Sequence changes in a minibinder against an RNA 2',3'-cyclic phosphodiesterase

The target was the RNA 2',3'-cyclic phosphodiesterase of a Lentimicrobiaceae bacterium.

Target sequence: MKRLFIAIKVIPEQSTINVYKSLRKSLYAQNIRWVDPDNFHITLKFLGDTYVEDIPIVNNLIGNIVADKRSFDIELANTGIFGSRYKPRLIWFGCSNCQQLNALADDLFSNLDDIGFSRDRQNFIPHLTIGRISLIRDKNLLNEQIAKYKNVEFQKVKIDKLHLLESNLNKDGPNYKIINTYKLK

Starting binder sequence: MITEEEARKLLYKIFRRANRRFFDRYGDRLSEGERAAVAELFADVLDEFDELVEEYYAREEEAQ

All structures and outcomes described here were computed, and none has been tested by experiment.

The Y12H+A43L variant of the binder was predicted to lose affinity relative to the starting design. It had a smaller aromatic ring on helix 1 and a bulkier aliphatic side chain on helix 2. Neither sequence could be placed reliably on the target, so the comparison was uncertain, and the starting design remained the incumbent.

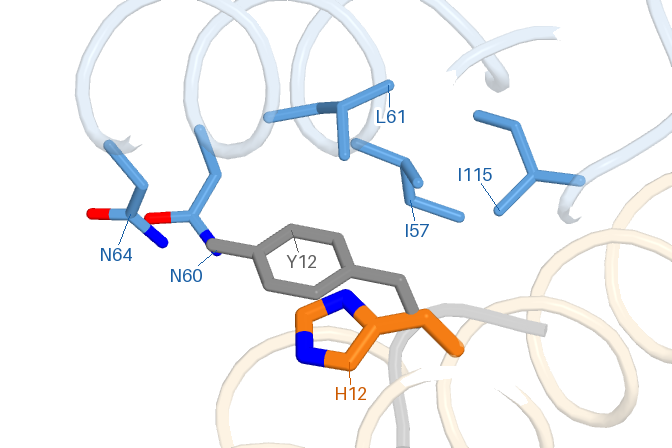
Y12H near target I57, N60, L61 and N64, with the old side chain in gray, the new in orange and target residues in blue. Dashes in these pictures mark polar contacts in a single prediction; the text counts only contacts that most of the models share.

Binding, given E5N+A39G, was predicted to drop. Glycine at position 39 may have destabilized helix 2, but the binding mode stayed unresolved and offered no contacts to support an explanation.

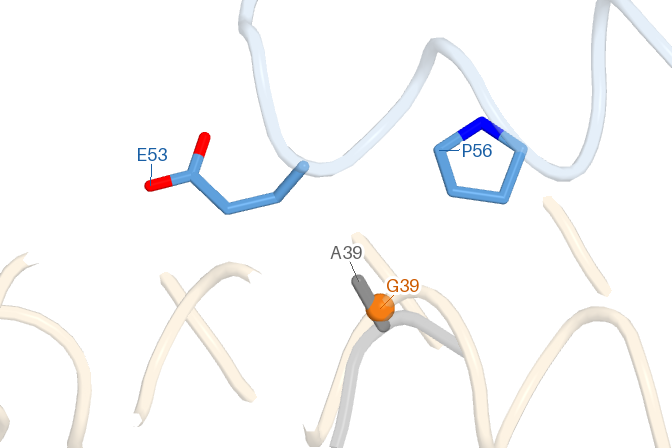
A39G beside target E53 and P56.

Carrying K13E+R20I, the binder formed a weaker modelled interaction than the incumbent. Both changes removed positive charge from helix 1, although without a dependable complex the loss could not be traced to either.

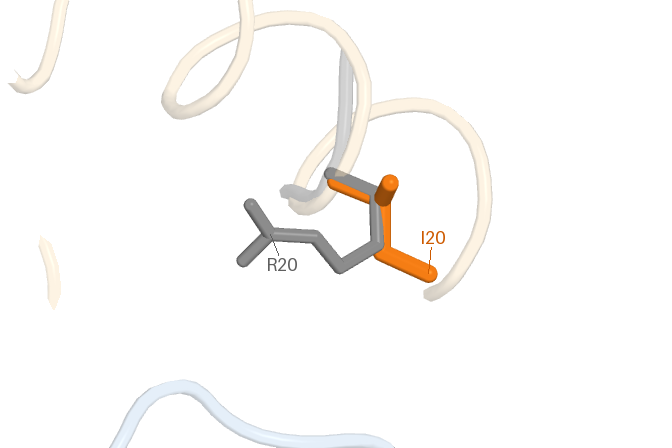
R20I, with the old binder laid onto the new pose and no target residue close enough to draw.

Our calculations indicated that Y12A+E40A disfavored complex formation. Trimming a tyrosine on helix 1 and a glutamate on helix 2 left the binder's placement in doubt, and no contacts accounted for the result.

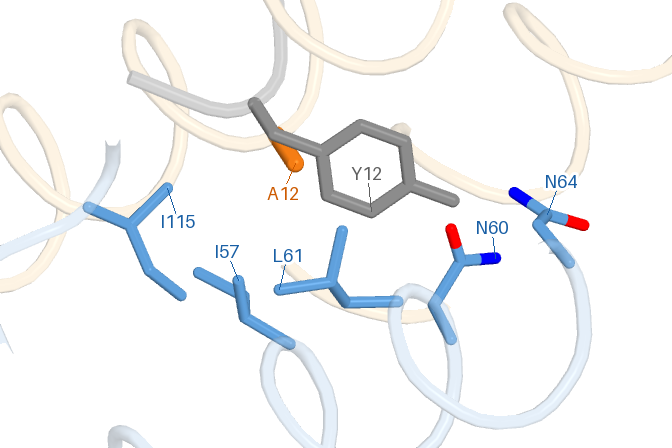
Y12A near target I57, N60, L61 and N64.

The K9R+R16M variant was predicted to gain greatly in affinity and became the incumbent. The binder now adopted a well-defined position. On helix 1, R9 lay against target S110, hydrogen-bonded to its backbone and formed a salt bridge with target D114, while M16 packed against target D54, I57 and I115. Arginine offers more hydrogen-bond donors than lysine, and a flexible, uncharged methionine plausibly suited the two isoleucines better than arginine had. The contributions of the two changes could not be separated.

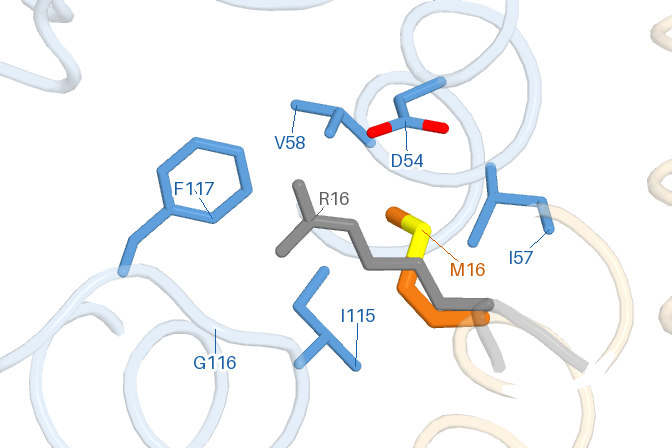
R16M among target D54, I57, V58 and I115.

Binding, given R9N+Y12L+F15D, was predicted to drop sharply, and the defined arrangement was lost. Asparagine could not reproduce the salt bridge from R9 to target D114. Binder Y12 had packed against target I57, N60 and L61 and hydrogen-bonded to N64 and the N60 backbone, a polar role that leucine's side chain could not fill. Binder F15 had only grazed I57, but aspartate put a charge near that nonpolar residue. Any of these could have contributed.

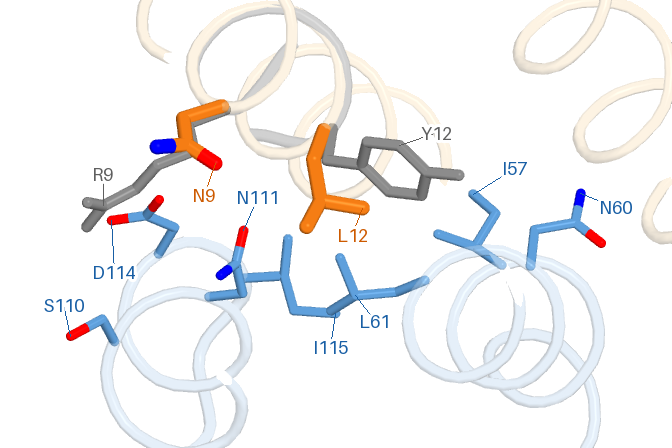
Y12L and R9N laid onto the incumbent's pose, near target I57, N60, L61, S110 and D114.

Carrying Y12N+F23Y+E40S, the binder formed a weaker computed interaction than the incumbent. Of the tyrosine's contacts, N12 kept only the packing against target L61. Y23 rested on target E53 as phenylalanine had, whereas S40 gave up the glutamate's contact with target P56. Elsewhere, binder R8 gained a hydrogen bond to target N64, but binder R20 lost its salt bridge to E53. The reduced contacts at position 12 were a likely, though not isolated, cause.

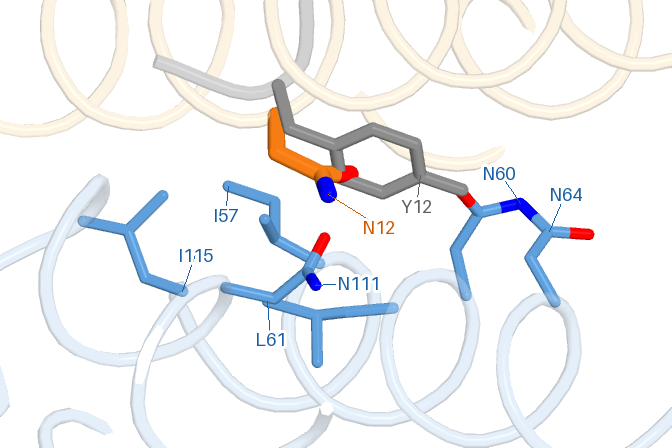
Y12N near target I57, N60, L61 and N64.

Our calculations indicated that R9Y+N19Q+R35K strongly disfavored complex formation, and no reliable binding mode remained. Tyrosine removed the charge that had paired with target D114. On helix 1, N19 had hydrogen-bonded to target D54 and the E53 backbone, and on helix 2, R35 had formed a salt bridge with E53. Their replacements kept similar chemistry but altered its geometry. The lost charge at position 9 was the most obvious suspect.

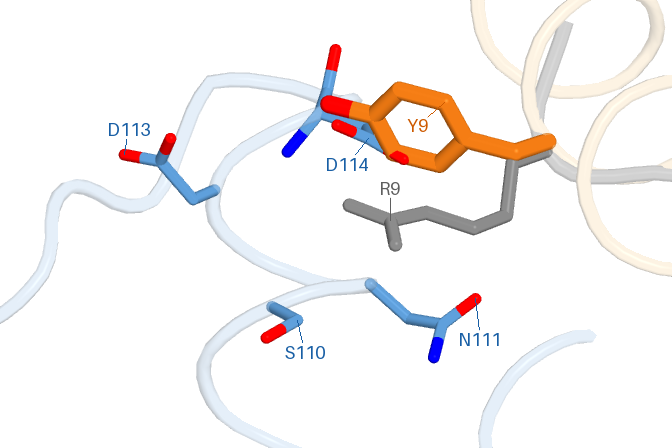
R9Y laid onto the incumbent's pose, beside target S110, N111, D113 and D114.

The Y12I+E40Q variant was predicted to lose affinity. I12 packed against target I57, L61 and I115 but lacked the tyrosine's hydrogen bonds to target N60 and N64, and Q40 only brushed target P56. New hydrogen bonds from binder R9 to target S110 and binder D50 to target N60 evidently did not compensate. Nonpolar packing alone seemed insufficient at position 12.

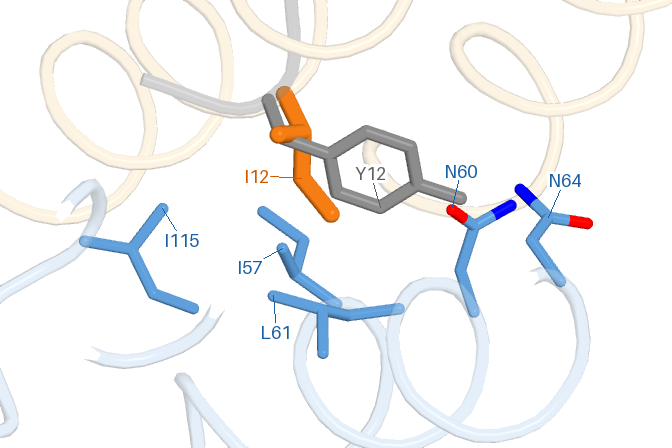
Y12I near target I57, N60, L61, N64 and I115.

Binding, given D47N+D50Q+L52A, was predicted to rise, and this design became the incumbent. All three changes lay on helix 2. N47 kept the aspartate's hydrogen bond to target N60, Q50 lost the one to target N64, and position 52 had no lasting target contact before or after. On helix 1, Y12 traded packing on target I57 for a further hydrogen bond to N60, and K13 gained a salt bridge with target D114. Removing negative charge may have eased the approach to this acidic surface, although no single change could be credited.

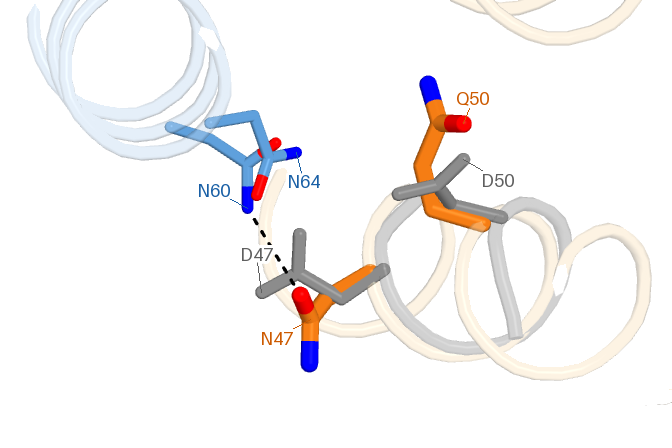
D47N and D50Q beside target N60 and N64.

Carrying N19M+A37E, the binder formed a modelled interaction that roughly matched that of the incumbent, which was retained. M19 packed against target E53 and I57 in place of the asparagine's hydrogen bonds to D54 and the E53 backbone, while position 37 remained outside the interface. Added packing may have offset the lost polar contacts.

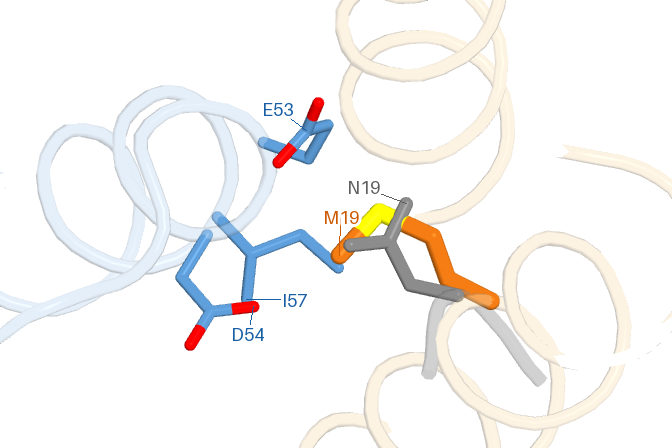
N19M beside target E53, D54 and I57.

Our calculations indicated that A39F+A43M strongly disfavored complex formation. Both alanines of helix 2 had sat against target P56, with A39 also touching E53. The variant could no longer be positioned with confidence, probably because one or both larger side chains crowded this close approach.

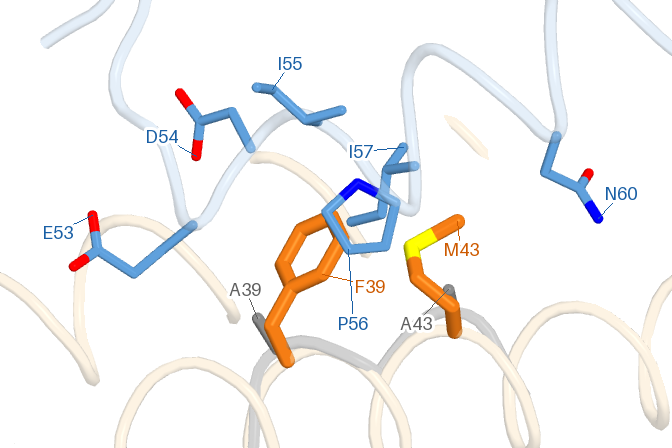
A39F and A43M laid onto the incumbent's pose, near target E53, P56 and I57.

The Y12S+K13Y+A39F variant was predicted to lose much of its affinity and had no settled position on the target. Serine was presumably too short to replace Y12 against target N60 and L61, tyrosine could not maintain the salt bridge from K13 to target D114, and phenylalanine again added bulk beside target P56. Each was a plausible cause.

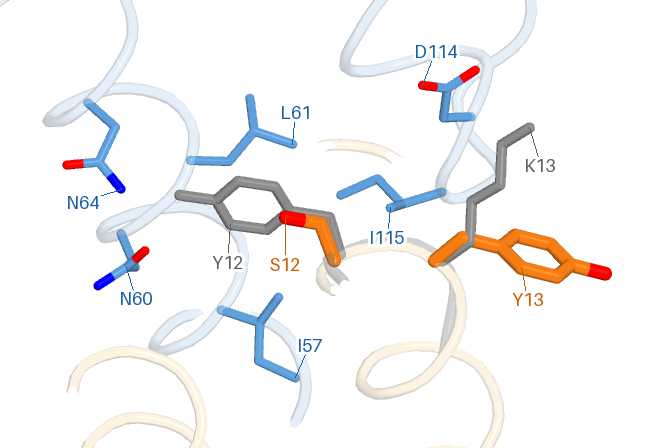
Y12S and K13Y laid onto the incumbent's pose, near target N60, L61, N64 and D114.

Binding, given E40Q+E60L, was predicted to rise, and both changes passed into the incumbent. On helix 2, Q40 touched target P56 more lightly than glutamate had, and binder position 60 made no persistent contact with either side chain. The contacts therefore did not explain the gain, though reduced negative charge may again have helped. Because E40Q appeared here too, the earlier loss with Y12I+E40Q more probably arose from Y12I.

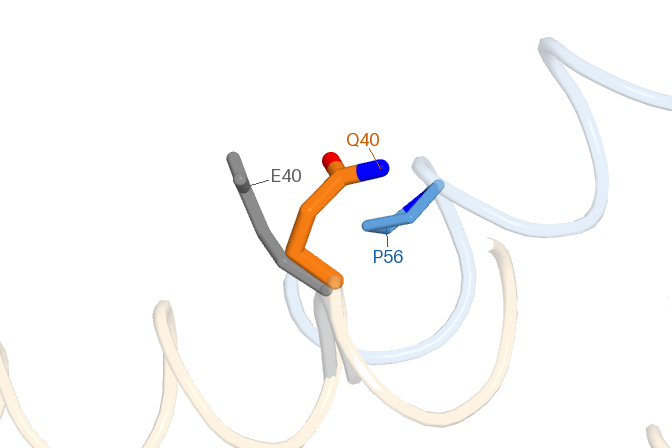
E40Q beside target P56.

Carrying M16R+F23N, the binder formed a far weaker computed interaction than the incumbent, and its placement became uncertain. Arginine returned a charge to the site where M16 had packed against target D54, I57 and I115, and asparagine removed the ring that had rested on target E53. This agreed with a preference for methionine at position 16, although F23N may have shared the responsibility.

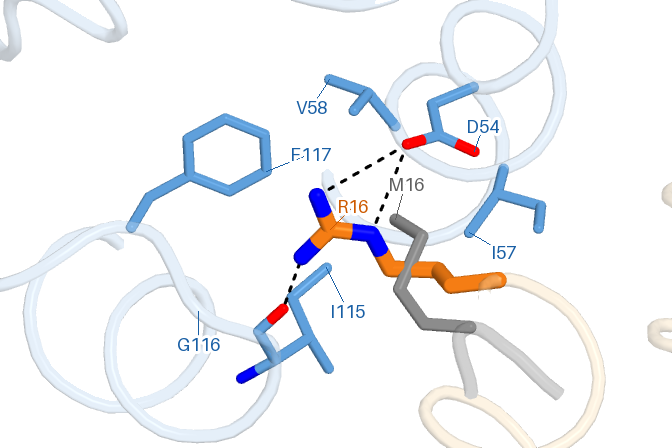
M16R among target D54, I57, V58 and I115.

The best design overall was thus K9R+R16M+E40Q+D47N+D50Q+L52A+E60L, which had a confidently modelled interface and far stronger predicted binding than the starting design.

Final binder sequence: MITEEEARRLLYKIFMRANRRFFDRYGDRLSEGERAAVAQLFADVLNEFQEAVEEYYARLEEAQ

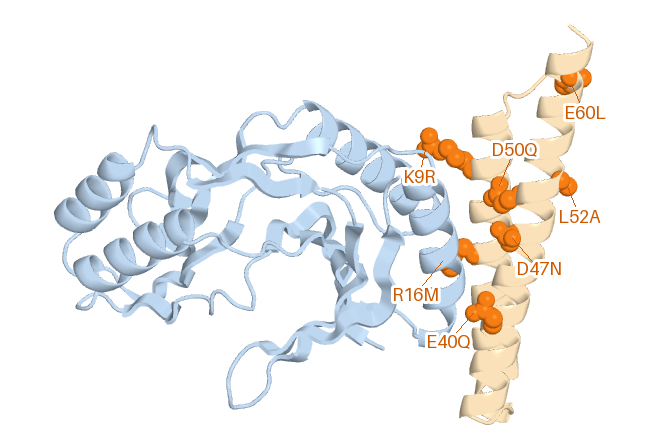
The final complex, with the target in pale blue, the binder in pale orange and side chains that differ from the start as orange spheres.

Taken together, the predictions favored a binder that covered the target's nonpolar I57, L61 and I115 and met the surrounding acidic residues with positive charge. On binder helix 1, this meant methionine at 16 against I57 and I115, and tyrosine at 12 to combine packing on L61 with hydrogen bonds to N60 and N64. Binder R9 and K13 paired with target D114, R20 with D54, and R35 with E53. Position 19 appeared to accept either asparagine or methionine. On helix 2, the predictions favored small residues at 39 and 43 against target P56, an amide at 47 facing target N60, and fewer acidic side chains. Since changes were always tested in combination, these preferences remain inferences, but they argued against replacing Y12, removing the charge at 9, returning arginine to 16, or adding bulk at 39 and 43.